# Tuning an antibody Fv against a DUF86 domain-containing protein

The target, a DUF86 domain-containing protein: MYDKNKENILDIKEAIEKIFSFTNNISNHEEFHQNQIVFDAVMMNFVVIGEAVSRLTDDFISKNNHIDWIKIKGLRNIIAHDYVGIDVEEIWQIVKNTIPEFNNQINEMLKHF

The starting Fv, numbered sequentially along each chain: VH: QVQLQESGPGLVKPSETLSLTCTVSGFSSDIHYDHWVRQAPGKGLEWLGVIYDDEETNYNTPFTSRLTISVDTSKNQFSLKLSSVTAADTAVYYCARGGFSGIQHWGQGTLVTVSS VL: EIVLTQSPDFQSVTPKEKVTITCRASQSVYTNLHWYQQKPDQSPKLLIKHATTLNSGIPSRFSGSGSGTDFTLTINSLEAEDAATYYCQQDSHSPWTFGQGTKLEIK

The two are predicted to dock like this:
């Protein structure tokens, strides 16, 4: 069965797993920033997540309104805010706090498709 | 350094529309979203809503029918309109800027009194 | 809606004492819980982000702990300038909510 919302949630899950894989051996924001390939890959996966959220239907969003979808969709806007001058410590906090918590929400949601 | 400043009338009549503007100045490298928060005299903080970079909004449930938050990027401003006000809407109104790690920047606040 | 309940509502404290303020969420907010300080006639100031991370420029006597539903703000050696109202706030679930506040006064 092809469910557009499910496809987008699976795309989100895949992007989250990539972020975990890329950052697995990174301990702090300085290491994160010094590894330019990992930094850029994480930023690209933020865009993937935000774009997938933007493709969720309004009905699906409203039925899952315990999740702050607008905040998560904002991950795609990070790259649009000029890569120069990005607060790397804040990006690292997103990787360490926001992404794992969102992953838990996604995993719970996937149990009910 | 990001600075936020509220402006607008301090006195609004019941049933009218409360209208405030927040002017943002200074440089910010943070991911940010713009909020309105209010505090009735002697009471706690109440989150009203947020506007994101793509101009989408999210409003606190009691305000969904009365609240409009909008942005004017050409002026580095965002605004609040709260319709059909009553005395219960008397409060200090804060504009604020935050992102994924709490609300880091706050305006000084402006008292709006709703009185006949 | 997630209700945040702080305890105590009010506390009169002696300088150099350790002060503990709790915040209990009606359902899990994971670590999306932030602490603010508001002094009289001033705007709130972010103290602790994501339950445990000290915001830039905040003295090390402030610390936060907890996850899920139970959170604690600690001031290890209270100073007179710490007299303020403290709020917890969650941004895990829309709408974003604040606790009712805890007012600290100096004896």
């Amino acid at each position: 069965m092809y469910d557009k919302n499910k496809e987008n949630i699976l795309d989100i899950k895949e992007a989250i797993e990539k972020i975990f894989s890329f950052t697995n051996n990174i301990s702090n924001h300085e290491e994160f920033h010094q590894n330019q390939i990992v930094f850029d890959a994480v930023m690209m996966n933020f865009v993937v997540i935000g774009e997938a959220v933007s493709r969720l239907t309004d009905d699906f969003i409203s039925k899952n309104n315990h999740i702050d979808w607008i905040k998560i969709k904002g991950l795609r806007n990070i790259i649009a805010h000029d890569y120069v001058g990005i607060d790397v410590e804040e990006i690292w906090q997103i990787v360490k706090n926001t992404i794992p918590e969102f992953n838990n929400q996604i995993n719970e949601m996937l149990k009910h498709f | 350094q990001v600075q936020l400043q509220e402006s607008g009338p301090g006195l609004v009549k019941p049933s009218e529309t409360l209208s405030l503007t927040c002017t943002v100045s200074g440089f910010s490298s943070d991911i940010h979203y713009d909020h309105w928060v209010r505090q009735a005299p002697g009471k706690g903080l109440e989150w009203l809503g947020v506007i994101y970079d793509d101009e989408e909004t999210n409003y606190n449930t009691p305000f969904t029918s009365r609240l409009t938050i909008s942005v004017d990027t050409s002026k580095n401003q965002f605004s609040l309109k709260l319709s059909s006000v009553t005395a219960a809407d008397t409060a200090v109104y804060y504009c604020a800027r935050g992102g994924f790690s709490g609300i880091q920047h706050w305006g000084q606040g402006t008292l709006v009194t709703v009185s006949s | 809606e997630i209700v945040l309940t702080q305890s105590p509502d009010f506390q009169s404290v002696t300088p150099k004492e350790k002060v503990t303020i709790t915040c209990r969420a009606s359902q899990s907010v994971y670590t999306n819980l932030h602490w603010y300080q508001q002094k009289p006639d001033q705007s709130p100031k972010l103290l602790i982000k994501h339950a445990t991370t000290l915001n830039s420029g905040i003295p090390s006597r402030f610390s936060g702990s907890g996850s899920g539903t139970d959170f604690t703000l600690t001031i290890n050696s209270l100073e007179a300038e710490d007299a303020a109202t403290y709020y917890c706030q969650q941004d895990s679930h829309s709408p974003w909510t604040f606790g009712q506040g805890t007012k600290l006064e100096i004896k």

Every structure here, and every gain, loss or tie in binding, is computed rather than measured.

## The CDR3 loops and heavy-chain CDR2

Q: Light-chain Trp96 hydrogen-bonds to target Asp68. Is W96Y good or bad for binding?

A: Good, by prediction, and this mutant becomes the parent for the next mutations. Tyr96 keeps the bond, while heavy-chain Tyr52 loses its own to Asp68. The smaller ring may fit more comfortably, but the contacts don't explain the gain.

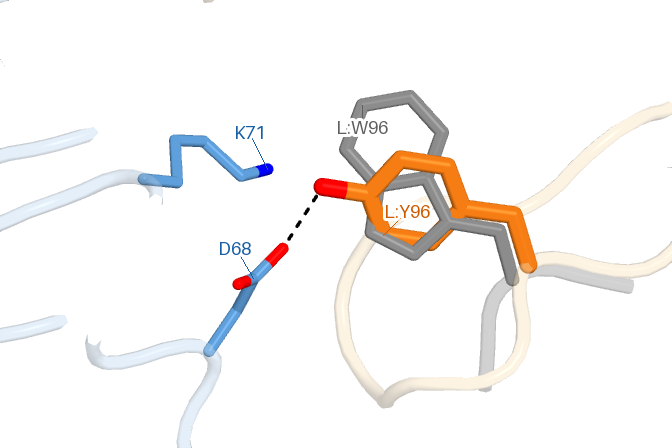
Light-chain W96Y beside target Asp68 and Lys71, with the old side chain gray, the new one orange and target residues blue. The close-ups each come from a single predicted structure, whose polar contacts are dashed; the description keeps to bonds found in a majority of the models.

Q: Heavy-chain Phe100 nestles against target Lys71, Leu75, Ile94 and Thr98, and light-chain Ser92 grazes target His66 and Asp68. F100T with S92Q: keep or toss?

A: Toss; predicted binding worsens sharply, and the Fv has no reliable placement on the target. Threonine is probably too small for that largely hydrophobic pocket, though either mutation could contribute.

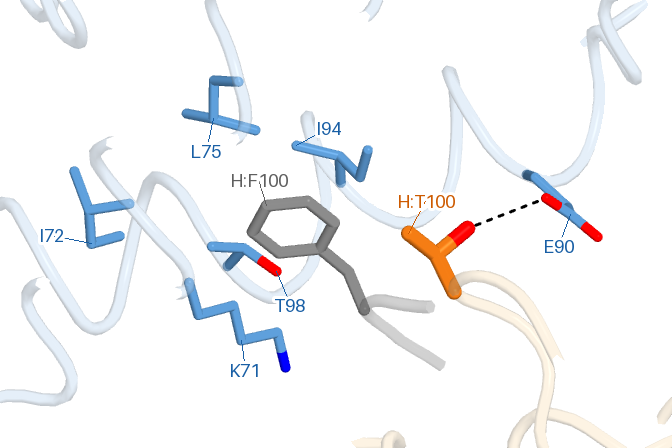
Heavy-chain F100T among target Lys71, Leu75, Ile94 and Thr98.

Q: Heavy-chain Tyr52 rests on target Ile70 and Lys71, while light-chain Lys49, in the framework, makes no lasting contact. What do Y52Q and K49Y do to binding?

A: They are predicted to impair it, so the parent stays. Gln52 keeps only Ile70. Tyr49 brushes target Gln93, which gains a hydrogen bond from light-chain His50. Losing the ring against Lys71 may outweigh those additions.

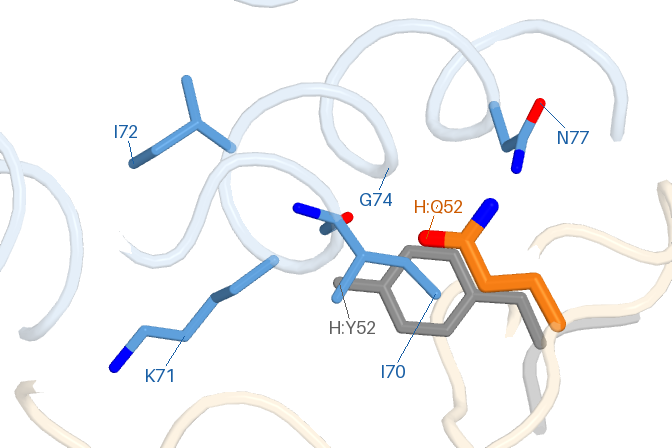
Heavy-chain Y52Q near target Ile70, Lys71 and Gly74.

## Around the target's His81 loop and Leu75 pocket

Q: In the parent, heavy-chain Ser29 only skims target Gly85 and Asp87, and heavy-chain Asp53 hardly reaches target Asn77 and His81. Good or bad for binding: S29N with D53E?

A: Good in the model, and both carry forward. Asn29 lies against target His81, Asp82 and Gly85 and hydrogen-bonds to the backbone of Asp82 and Val84. Glu53 bonds to Asn77 and His81. Longer side chains plausibly close gaps, though neither mutation can take sole credit.

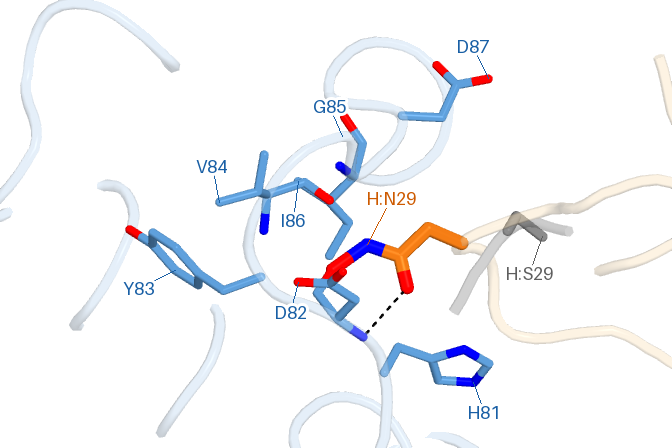
Heavy-chain S29N along target residues His81 to Asp87.

Q: Heavy-chain Phe100 sits among target Lys71, Leu75, Ile94 and Thr98. F100Y: keep or toss?

A: Either. Predicted binding is about the same, and the parent retains phenylalanine. Tyr100 preserves the packing and adds hydrogen bonds, including one to the Lys71 backbone, but heavy-chain Glu53 loses its bond to target Asn77. Gains and losses may cancel.

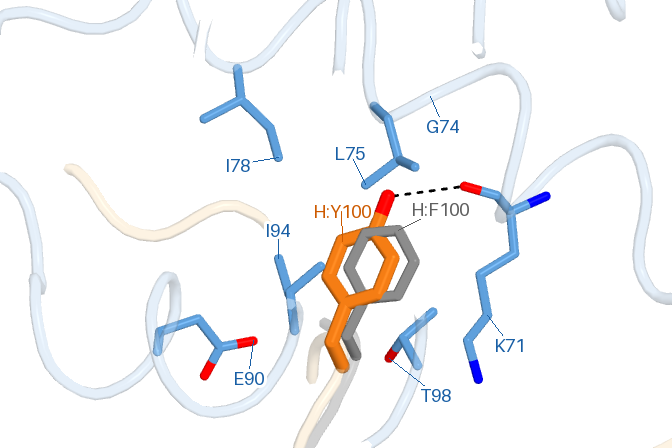
Heavy-chain F100Y with target Lys71, Leu75, Glu90, Ile94 and Thr98.

Q: Heavy-chain Asp30 bonds through its backbone to target His81 and sits near the similarly charged target Asp87. Light-chain His93 leans on target His66. How do D30S and H93N affect binding?

A: They enhance predicted binding, giving a new parent. Ser30 keeps the His81 bond without the negative charge, and Asn93 hydrogen-bonds to the backbone of target Asn65 and His66. Heavy-chain Asn29 also gains a backbone-to-backbone bond with Asp87. Relieved repulsion and new bonds may both help.

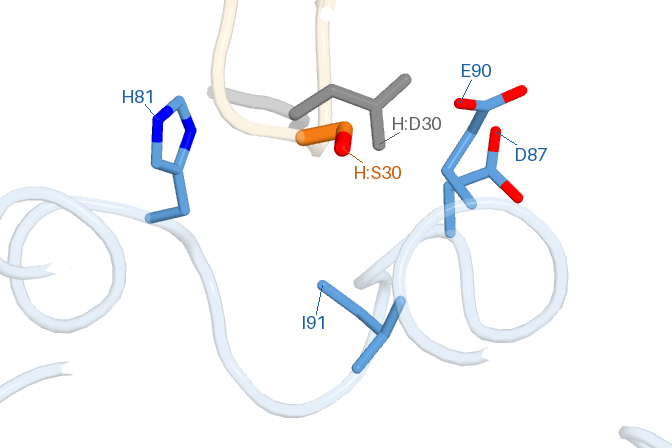
Heavy-chain D30S near target His81, Asp87 and Glu90.

Q: Heavy-chain Asn29 now hugs target Gly85 and Ile86 and bonds to the backbone of Gly85 and Asp87. Heavy-chain Phe100 still fills its pocket. Is N29S with F100A good or bad?

A: Very bad for predicted binding, with no dependable bound arrangement, so both are dropped. An emptied pocket is the likelier cause, since earlier designs dock with Ser29, but this mutant doesn't separate the effects.

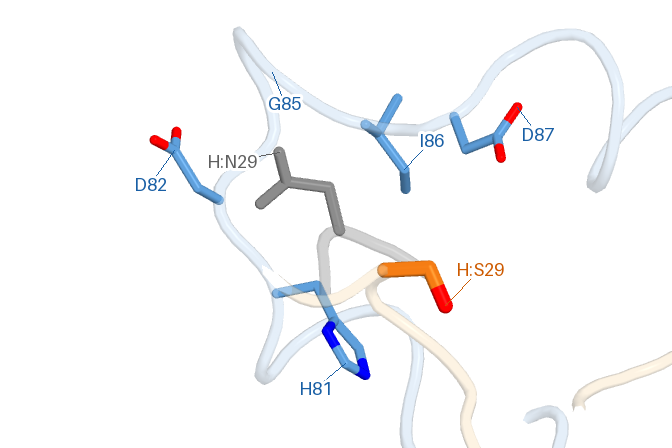
Heavy-chain N29S, overlaid on the parent's pose, beside target Gly85, Ile86 and Asp87.

Q: Heavy-chain Asn29 has that same hold on target Gly85 through Asp87. N29P alone: keep or toss?

A: Toss; computed binding worsens. Pro29 makes only glancing contact with target His81, Gly85 and Asp87. Proline has neither a side-chain amide nor a backbone NH, which probably explains the lost hydrogen bonds.

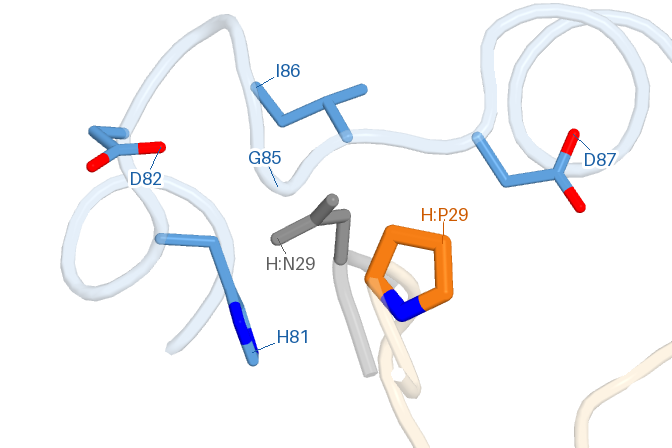
Heavy-chain N29P beside target His81, Gly85 and Asp87.

## Around target Glu90 and Glu101

Q: Heavy-chain Gly99 has no consistent contact with the target. What does G99T do to binding?

A: It is predicted to enhance it, and joins the parent. Thr99 hydrogen-bonds to target Glu90 and presses against it, and heavy-chain Ser30 now touches Glu90 too. Threonine seems to fill unused space while offering the carboxylate a hydroxyl.

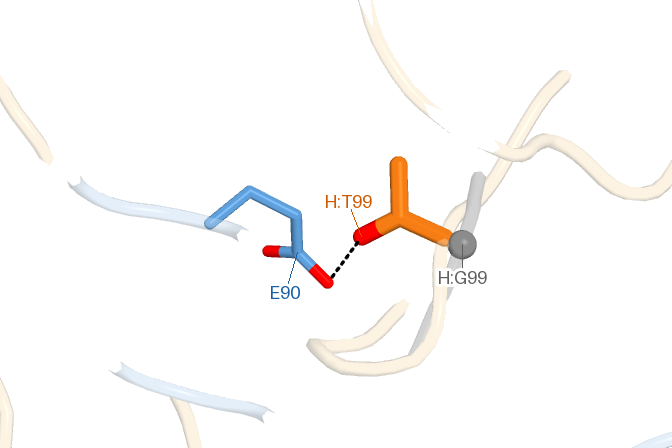
Heavy-chain G99T next to target Glu90.

Q: Light-chain Asn32 hydrogen-bonds to target Glu101. Good or bad for binding: N32S?

A: Good, the prediction says, so it carries forward. Ser32 keeps the bond, and light-chain Tyr30 gains contact with target Gln105. The shorter side chain may let this loop settle closer to the target's helix.

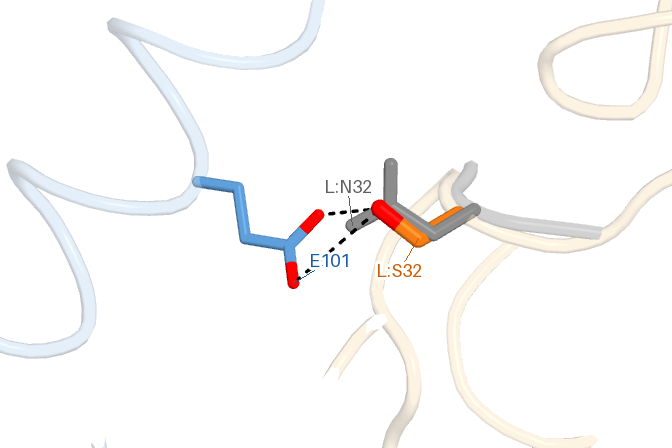
Light-chain N32S next to target Glu101.

Q: Heavy-chain Phe100 occupies its pocket, its backbone bonded to target Glu90, while light-chain Val29 just grazes target Glu101. F100K with V29M: keep or toss?

A: Toss; expected binding falls steeply, and no convincing complex emerges. Burying a positive charge beside target Leu75, Ile94 and the already positive Lys71 is probably costly, although V29M may share the blame.

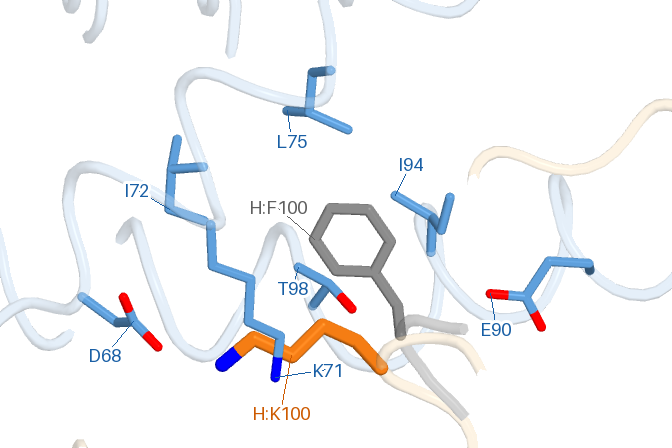
Heavy-chain F100K, overlaid on the parent's pose, among target Lys71, Leu75, Glu90 and Ile94.

## Heavy-chain CDR1 and the CDR2 loops

Q: Heavy-chain Asn29 bonds to the target backbone at Gly85 and Asp87, and light-chain His50 lies against target Gln93 and Asn97. What do N29M and H50S do to binding?

A: They impair it in the model, so the parent stands. Met29 touches target Asp82 and Gly85 without hydrogen bonds, Ser50 keeps only Asn97, and heavy-chain Ser30 loses its bond to target His81. Losses on either chain could be responsible.

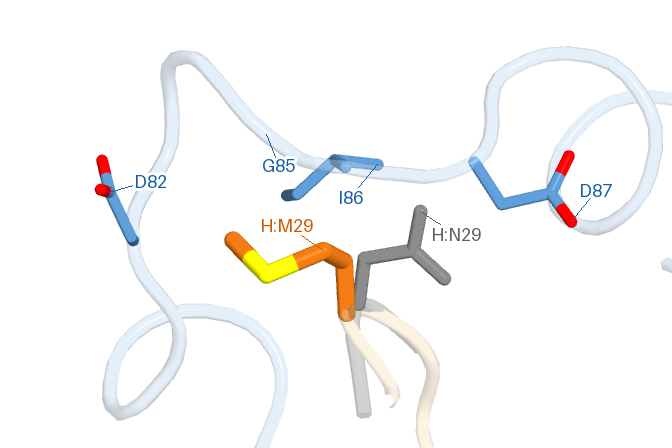
Heavy-chain N29M beside target Asp82, Gly85, Ile86 and Asp87.

Q: Heavy-chain Tyr52 covers target Ile70 and Lys71. Is Y52W good or bad for binding?

A: Neither, by prediction, and tyrosine stays. Trp52 holds both contacts and reaches target Gly74, while heavy-chain Tyr33 loses contact with Lys71. Either aromatic ring appears adequate here.

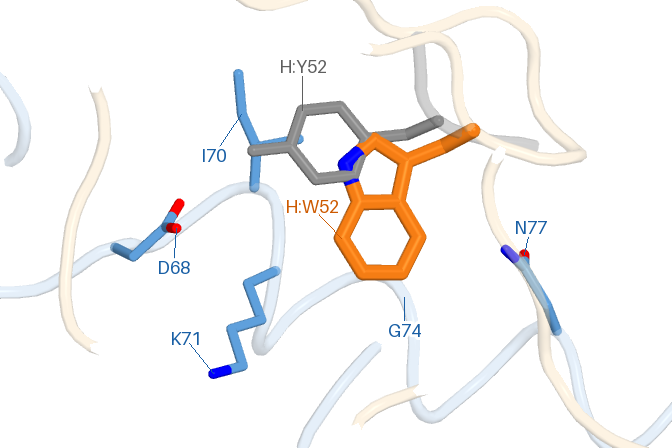
Heavy-chain Y52W with target Ile70, Lys71 and Gly74.

Q: Heavy-chain Glu53 rests against target Asn77 and hydrogen-bonds to target His81. E53Q: keep or toss?

A: Either. Computed binding is essentially unaffected, and the parent keeps glutamate. Gln53 only brushes those residues, which suggests that the glutamate's contacts add little in this parent.

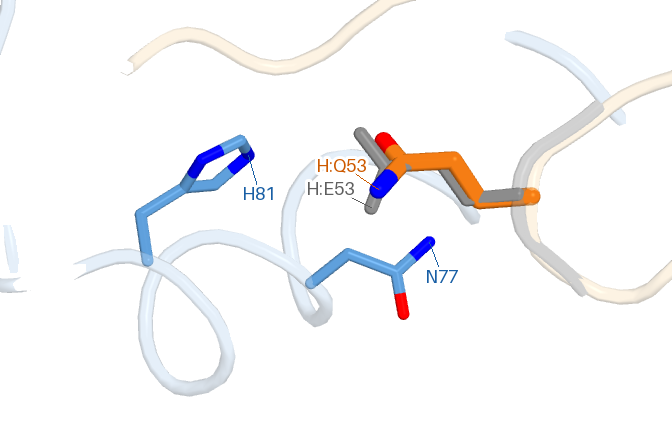
Heavy-chain E53Q near target Asn77 and His81.

Q: Heavy-chain Ser28 makes faint contact with target His81. What does S28F do to binding?

A: It leaves predicted binding about unchanged and is not adopted. Phe28 finds no stable partner, though heavy-chain Asn29 gains a hydrogen bond to His81. The ring probably lies outside the interface.

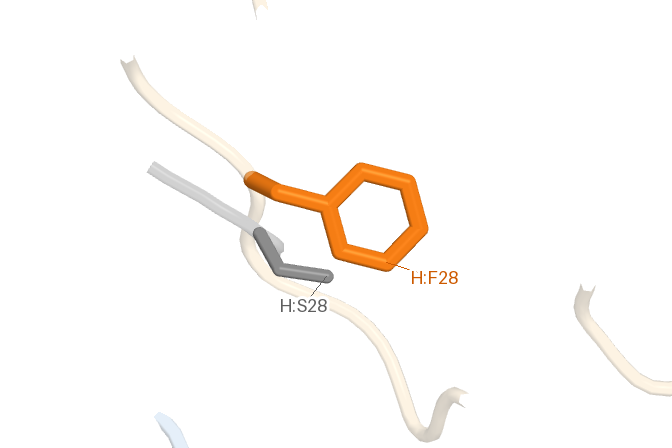
A close-up of heavy-chain S28F.

## The whole interface

The best design combines heavy-chain S29N, D30S, D53E and G99T with light-chain N32S, H93N and W96Y. It is predicted to bind far better than the starting Fv, with a confidently modelled interface.

Its sequence: VH: QVQLQESGPGLVKPSETLSLTCTVSGFSNSIHYDHWVRQAPGKGLEWLGVIYEDEETNYNTPFTSRLTISVDTSKNQFSLKLSSVTAADTAVYYCARGTFSGIQHWGQGTLVTVSS VL: EIVLTQSPDFQSVTPKEKVTITCRASQSVYTSLHWYQQKPDQSPKLLIKHATTLNSGIPSRFSGSGSGTDFTLTINSLEAEDAATYYCQQDSNSPYTFGQGTKLEIK

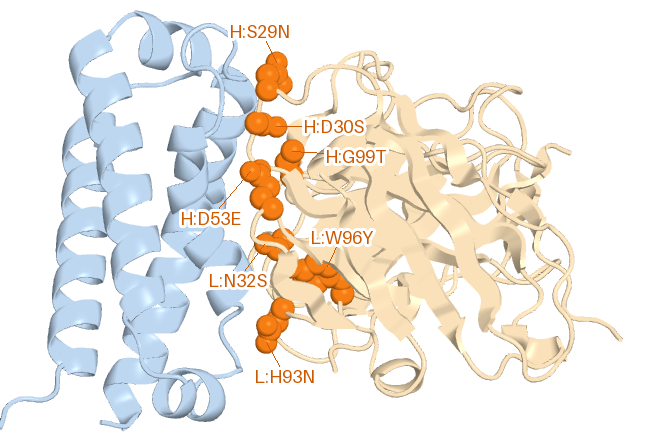
The final complex, with the target pale blue, the Fv pale orange and side chains that differ from the start as orange spheres.

The predictions favor an aromatic anchor at heavy-chain 100, either phenylalanine or tyrosine, against target Lys71, Leu75, Ile94 and Thr98. They also favor tyrosine or tryptophan at heavy-chain 52, over target Ile70 and Lys71.

Around those rings, they mostly favor compact hydrogen-bonding side chains. Asparagines at heavy-chain 29 and light-chain 93 engage the backbone of target loops. Hydroxyls meet the target's acids: heavy-chain Thr99 at Glu90, light-chain Ser32 at Glu101 and light-chain Tyr96 at Asp68. Heavy-chain 28 and 53 look more forgiving.

The predictions argue against small or charged residues at heavy-chain 100 and glutamine at heavy-chain 52, though that evidence comes from double mutants. They also disfavor giving up the hydrogen bonds of heavy-chain Asn29 and, more tentatively, leaving a negative charge at heavy-chain 30 beside target Asp87.